The target is an EthD domain-containing protein from Actinomycetes.

Target sequence: MSVKIVALITSKSELSRDEFLRYWNVEHPEYVWKLPELERYVQNPAIEHRTEWAYDGMAELWFPSVAAVAQAFASPEADAVREHEEEFIGDITWFLASESEIVPV

Starting nanobody binder, numbered sequentially along the chain: QWQLVESGGGLVQAGGSLRLSCTASGFTFRLYDMGWYRQTAGNEREWVAFISNKGSTKYADSVKGRFTISRDNAKNTVYLQMNSLKPEDTAVYYCAAALGEDLILSWGQGTPVTVSS

Predicted structure:
Amino acid sequence: MSVKIVALITSKSELSRDEFLRYWNVEHPEYVWKLPELERYVQNPAIEHRTEWAYDGMAELWFPSVAAVAQAFASPEADAVREHEEEFIGDITWFLASESEIVPV
Amino acid sequence: QWQLVESGGGLVQAGGSLRLSCTASGFTFRLYDMGWYRQTAGNEREWVAFISNKGSTKYADSVKGRFTISRDNAKNTVYLQMNSLKPEDTAVYYCAAALGEDLILSWGQGTPVTVSS
Repeated sequence: MSVKIVALITSKSELSRDEFLRYWNVEHPEYVWKLPELERYVQNPAIEHRTEWAYDGMAELWFPSVAAVAQAFASPEADAVREHEEEFIGDITWFLASESEIVPV
Repeated sequence: QWQLVESGGGLVQAGGSLRLSCTASGFTFRLYDMGWYRQTAGNEREWVAFISNKGSTKYADSVKGRFTISRDNAKNTVYLQMNSLKPEDTAVYYCAAALGEDLILSWGQGTPVTVSS
């Protein structure tokens, strides 16, 4: 059964929004796409709003199974992902999720 | 190639102390969370303690105040200091590398601890 990592992130305080997005949107994908068994990768930058959001963005990574996630994150490719995150991420919180599409009755 | 090697287990009297060590290789230790688990015959592994890559700790209720988890990133080592040991602490103790509290990435082979009355 396919599983998804949901990652909620904040920027390092010393970075401008443009700097954070350059690291995340432009540089980071080349590291993430090297993860073994990664099926799909989506970034969700928080949109500009009058109310300050709790997070600067959310990332979604799909894998074929929980075992595939464990294997991917025990790989040298994951070390590179985590090291690059140290350049731009302040805080990260994540969980494993499955999807349930709720259709109209 | 992730390797976790536990040491420091053995036989100790109730009320005594032991310090377990787990040395890691094959990955960038400082980036990962670590934990200790234990298992008695016929039972599932029981979580004992957790330490995040940033040093934040959590403990099972049964060991709070008696056990301390710590890490030394320069030595690629996580420790479990076990004080005021009780016979019910008798188990095989396993080191684990993790991402968060729930995703175990690698296990050690285990080190047996026996606490005699």

Structures and binding changes are computed, not measured, with each change reflecting how a structure prediction model rates the variant's interface.

The first variant takes the starting nanobody as its template and introduces L99Y in CDR3, where the leucine rests against the target's aromatic F73 and W94. This mutation is predicted to impair binding. The variant cannot be placed reliably on the target, so the tyrosine's contacts are unknown. A larger, rigid ring with a polar tip may fit this hydrophobic patch less well than leucine does. The template is unchanged.

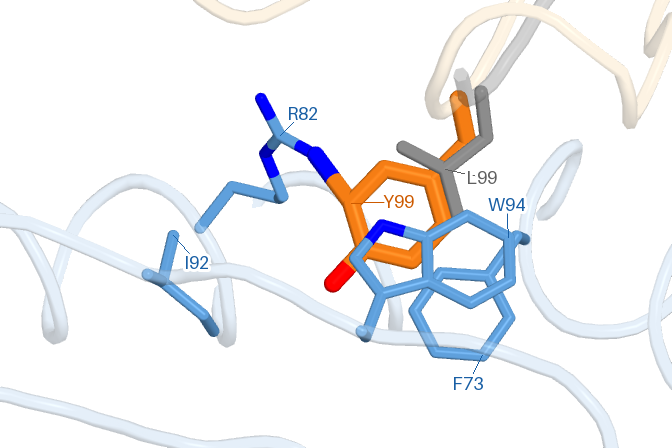
L99Y is shown with target F73, R82, I92 and W94, with the old side chain in gray, the new one in orange and target residues in blue. Each close-up shows one of several predicted models, with close polar atoms joined by dashes; the description keeps to bonds found in a majority of the models.

L103D changes another CDR3 leucine, one that lies against target A70 and W94. Predicted binding is impaired, and the leucine stays. No dependable bound structure emerges, but a likely cause is the cost of stripping water from a carboxylate beside nonpolar groups that cannot balance its charge.

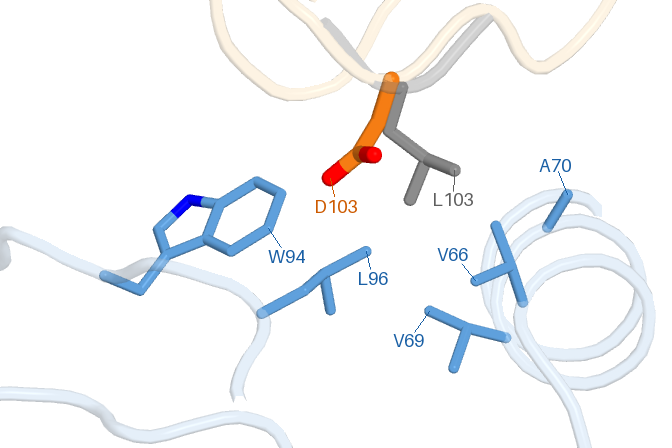
L103D is laid onto the template's pose near target V66, V69, A70, W94 and L96.

In CDR1, Y32F removes the hydroxyl from a tyrosine that hydrogen bonds to target D79 and to the backbone of target F73. The change is predicted to impair binding and is set aside. Although the new geometry is uncertain, the two side chains differ only in that hydroxyl, which suggests that hydrogen bonding matters here and that a ring alone is insufficient.

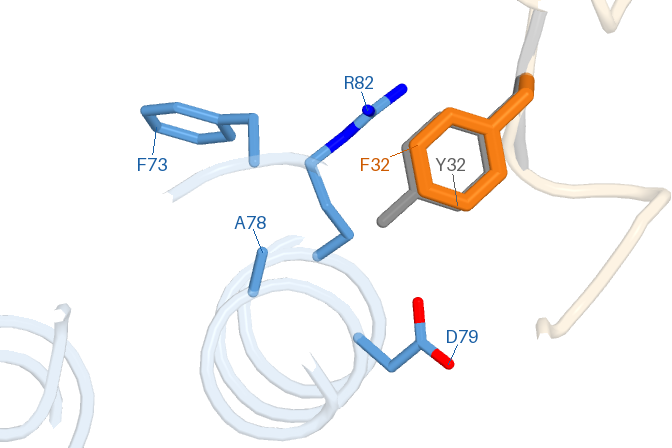
Y32F is superimposed on the template's pose beside target F73, A78, D79 and R82.

The next variant combines L31Y, L103I and L105W. In CDR1, L31 packs against target R82 and E86, and its backbone hydrogen bonds to R82. In CDR3, L103 touches target A70 and W94, while L105 touches target A70 and F73. Together the mutations are predicted to impair binding, and none is kept. The modelled complex is too uncertain to interpret. Two larger aromatic side chains may crowd the interface, but no single mutation can be blamed.

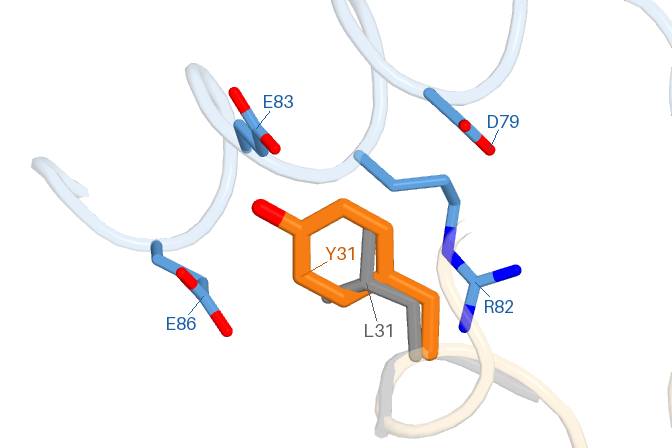
L31Y is overlaid on the template's pose with target D79, R82, E83 and E86.

Y32P returns to the CDR1 tyrosine that bonds to target D79 and the F73 backbone. Proline is predicted to impair binding, so the template keeps Y32. The variant's position on the target is unresolved. Like phenylalanine, proline has no side-chain hydrogen bond donor, and its constrained backbone may also distort the loop.

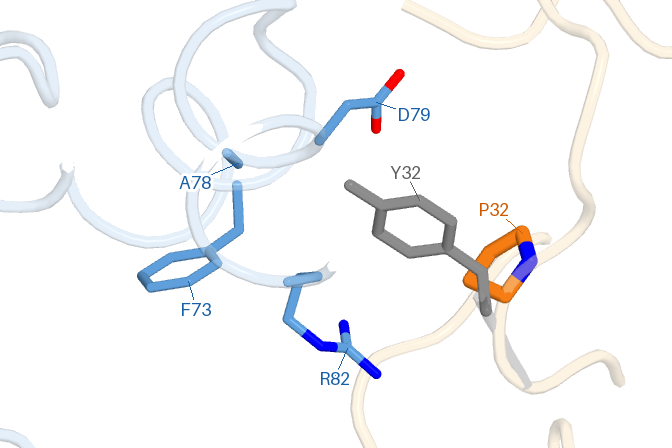
Y32P is laid onto the template's pose next to target F73, A78, D79 and R82.

With L103M, an unbranched side chain replaces the CDR3 leucine that contacts target A70 and W94. Binding is predicted to stay about the same, and the template retains leucine. Methionine's contacts cannot be assigned with confidence. Still, the contrast with aspartate suggests that this position tolerates some change of shape if the side chain remains nonpolar.

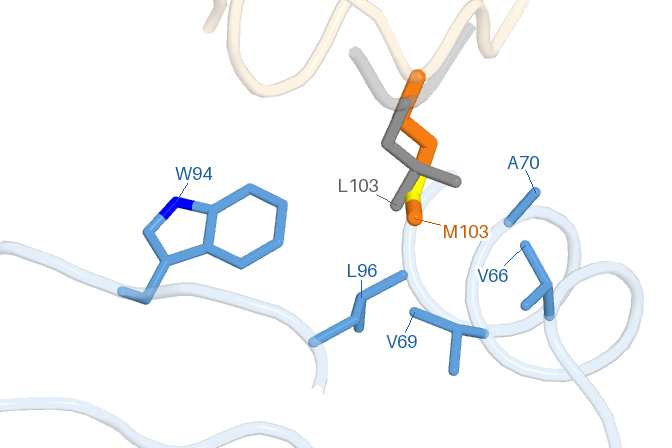
L103M is shown among target V66, V69, A70, W94 and L96.

R30D reverses the charge of a CDR1 residue that forms a salt bridge with target E86. The reversal is predicted to impair binding and is discarded. There is no trustworthy structure to inspect, but electrostatics offers a plausible reason: aspartate gives up the salt bridge and brings negative charge toward an acidic stretch of target helix.

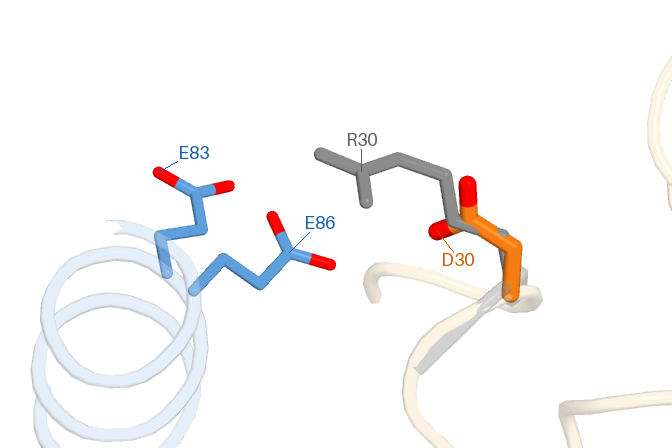
R30D is superimposed on the template's pose near target E83 and E86.

D102Q replaces a CDR3 aspartate that has no consistent contact with the target. This mutation is predicted to improve binding, and the variant becomes the template. The glutamine only grazes target L96, which hardly explains the gain. Removing a negative charge near a site with several acidic residues may contribute.

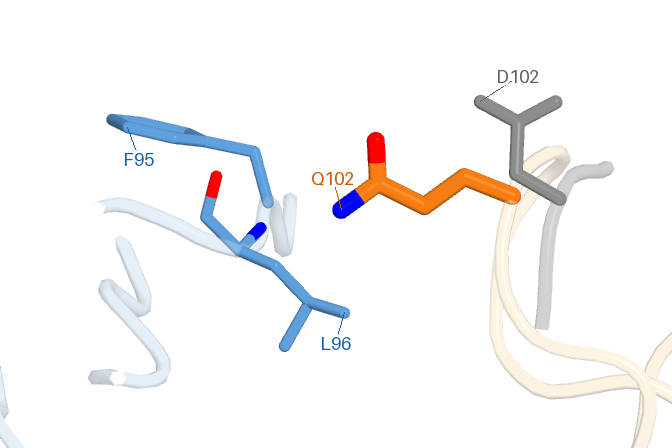
D102Q is shown beside target F95 and L96.

On the new template, L31F, K54R and Q102G are made together. Binder L31 now lies against target D79, R82 and E83 and keeps its backbone bond to R82. In CDR2, K54 hydrogen bonds to the backbone of target G90, while binder Q102 brushes target L96. The combination is predicted to impair binding and is dropped. Its placement is unreliable, leaving the cause open. Glycine could loosen CDR3, or either larger side chain could fit poorly.

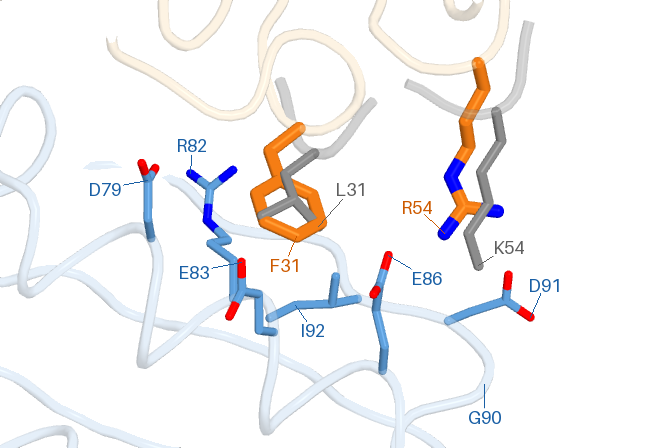
L31F and K54R are shown with target D79, R82, E83, E86, G90, D91 and I92.

Another variant introduces phenylalanines through L31F, L99F and Q102F. In the template, L31 sits on the target helix bearing D79, R82 and E83, L99 meets target F73 and W94, and Q102 lightly touches target L96. These mutations are predicted to impair binding, so the template stands. Binder F31 keeps the leucine's contacts and adds target E86, F99 adds target I5 and V69, and F102 has no stable partner. The contacts do not clearly explain the result, but they show that touching more of the target need not improve predicted binding.

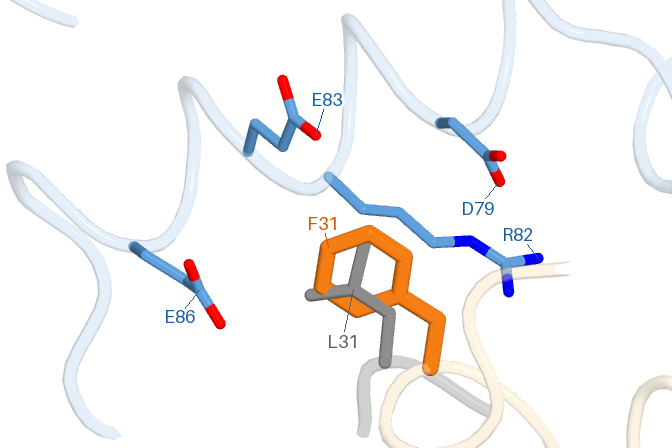
L31F is shown against target D79, R82, E83 and E86.

T28K, Y32S and L103W alter CDR1 and CDR3 at once. The template's Y32 and the backbone of its T28 both hydrogen bond to target D79, while L103 now packs against target V69 and A70. This set is predicted to impair binding severely and is not carried forward. No reliable complex is obtained. Serine may be too short to reach target D79, and tryptophan too bulky for its site, although their effects cannot be separated from each other or from T28K.

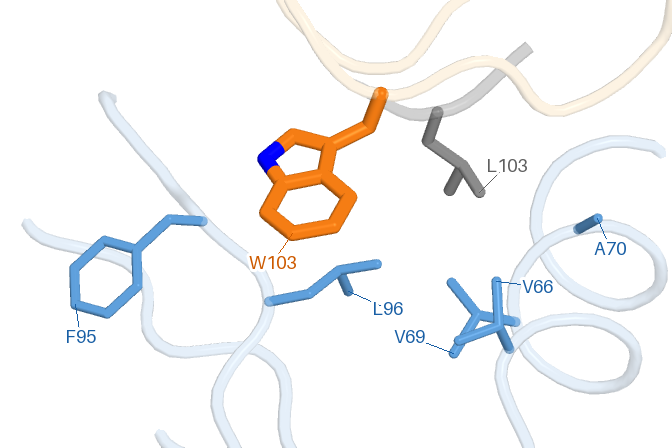
L103W is shown near target V66, V69, A70, F95 and L96.

Y32R puts arginine in place of the CDR1 tyrosine that hydrogen bonds to target D79. Predicted binding improves, and R32 joins Q102 in the template. The arginine forms a salt bridge with target D79 and a hydrogen bond to the backbone of target F73. Position 32 thus appears to need a long side chain that donates hydrogen bonds. Tyrosine meets that requirement where phenylalanine and proline do not, and arginine adds a complementary charge.

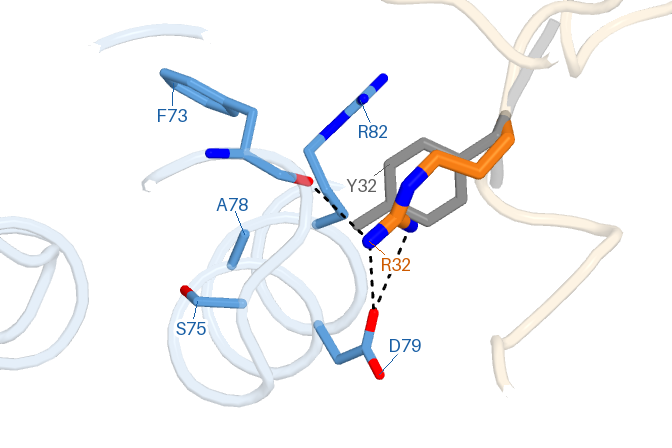
Y32R is shown with target F73, S75, A78, D79 and R82.

I104L shifts the branch point of a CDR3 side chain that makes only glancing contact with target A70. The mutation is predicted to impair binding, and isoleucine is retained. Leucine makes the same marginal contact, so the interface offers no explanation. Isoleucine's branching next to the backbone might help to shape the loop.

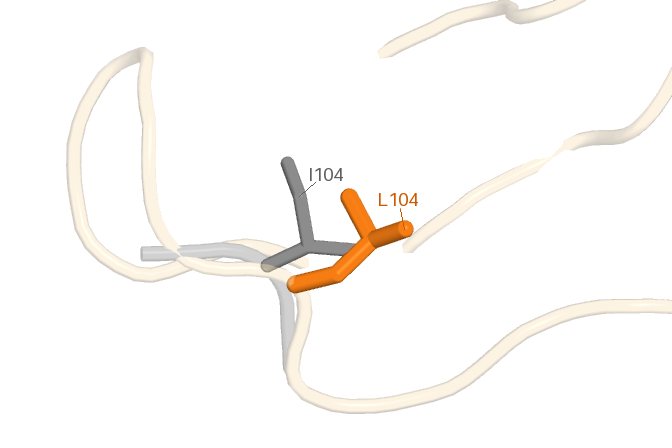
I104L is shown with no target residue close enough to be drawn.

The next variant carries R32L, L99N and L103V. Binder R32 engages target D79 and the F73 backbone, L99 nestles against target I5, F73 and W94, and L103 contacts target V69 and A70. A large impairment of binding is predicted, and the template remains as it was. The new contacts are uncertain. Losing the salt bridge and placing a polar amide in a hydrophobic patch are both plausible causes, but this variant isolates none of its mutations.

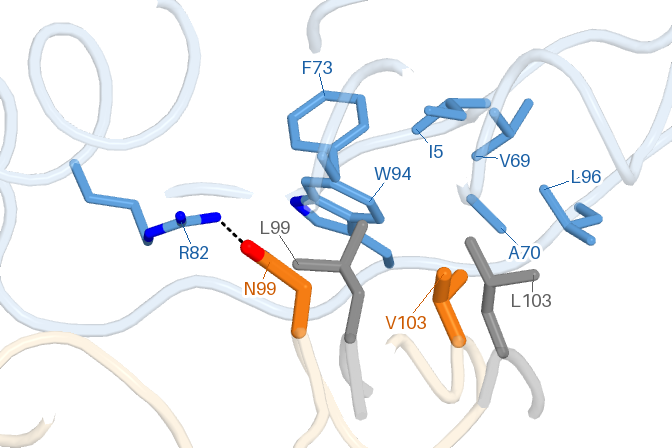
L103V and L99N are shown among target I5, V69, A70, F73, R82, W94 and L96.

L103V is then combined with N53T and A98Q. In CDR2, N53 just reaches target R82. In CDR3, A98 has no persistent target contact, and L103 rests on target V69 and A70. The combination is predicted to improve binding greatly, and all three mutations enter the template. Binder V103 keeps the leucine's partners and adds target L96, whereas T53 still only skims target R82 and Q98 finds no steady partner. The compact valine may let CDR3 settle closer to the target strand, and the other mutations may influence loop shape, so the credit belongs to the set. L103V also appeared in the preceding variant, which shows how little a combined outcome says about any one member.

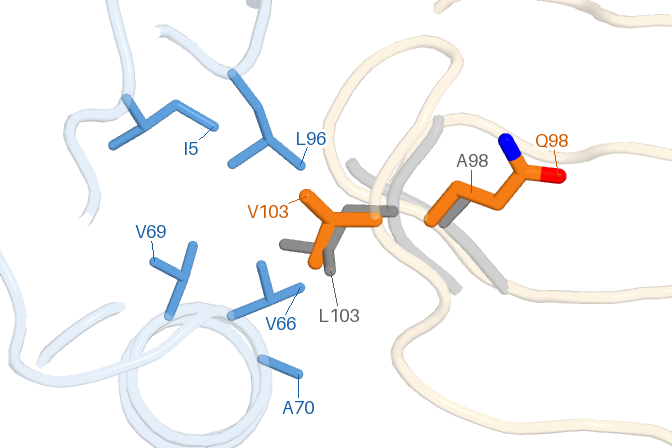
L103V and A98Q are shown with target I5, V66, V69, A70 and L96.

R30L replaces the CDR1 arginine, which in this template forms salt bridges with target E83 and E86. Leucine is predicted to impair binding, so arginine stays. Binder L30 makes no lasting target contact, and neighboring L31 loses its packing against target D79. Binder K54 gains a salt bridge with target E86, apparently too little to compensate. Together with R30D, this suggests that position 30 needs a positive charge, and that merely avoiding a negative one is not enough.

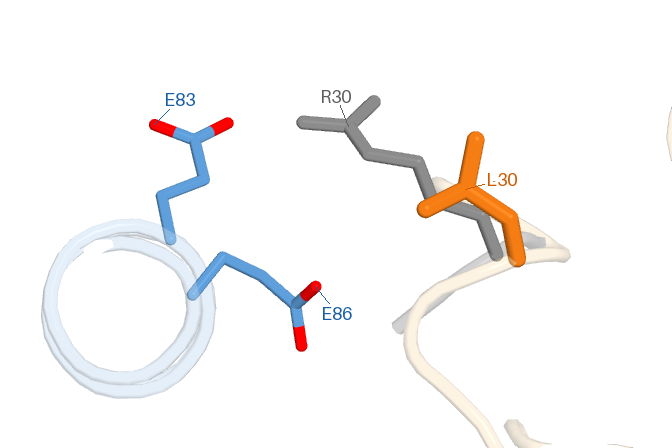
R30L is shown beside target E83 and E86.

The best design carries Y32R, N53T, A98Q, D102Q and L103V. Its interface is modelled with confidence, and it is predicted to bind far better than the starting nanobody.

Final sequence: QWQLVESGGGLVQAGGSLRLSCTASGFTFRLRDMGWYRQTAGNEREWVAFISTKGSTKYADSVKGRFTISRDNAKNTVYLQMNSLKPEDTAVYYCAAQLGEQVILSWGQGTPVTVSS

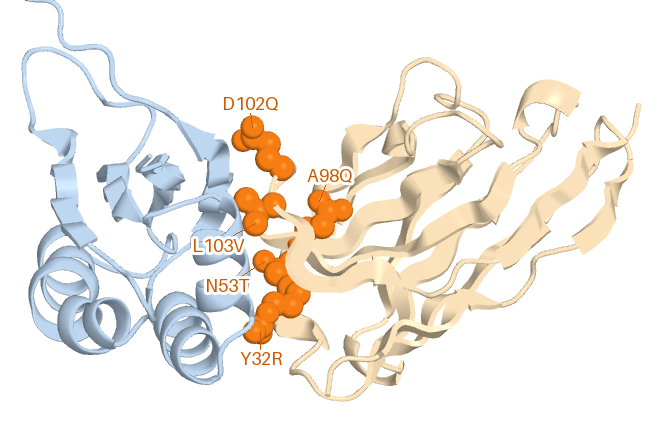
The whole final complex is shown with the target in pale blue, the binder in pale orange and the side chains that differ from the start as orange spheres.

Against this target, the predictions favor a binder that combines a positively charged CDR1 with hydrophobic packing from CDR3. In CDR1, R30 pairs with target E83 and E86, while R32 pairs with target D79 and bonds to the F73 backbone. Between the arginines, L31 lies along the acidic helix and hydrogen bonds through its backbone to target R82.

In CDR3, the predictions favor nonpolar side chains of modest size: L99 against target I5, F73 and W94, V103 against target V69, A70 and L96, and L105 against target A70 and F73. Valine is supported only in company with binder T53 and Q98. Neutral glutamine is preferred to aspartate at binder position 102, where it ultimately packs against target F95 and L96 and hydrogen bonds to the L96 backbone. The binder's framework residue W2, never varied, rests on target A74.

The predictions argue against removing the binder's positive charge at 30 or its hydrogen bond donor at 32, and against tyrosine at 99, aspartate at 103 or leucine at 104. Added aromatic bulk at 31, 99, 102, 103 or 105 always accompanies impaired predicted binding, although most of that evidence comes from combined mutations.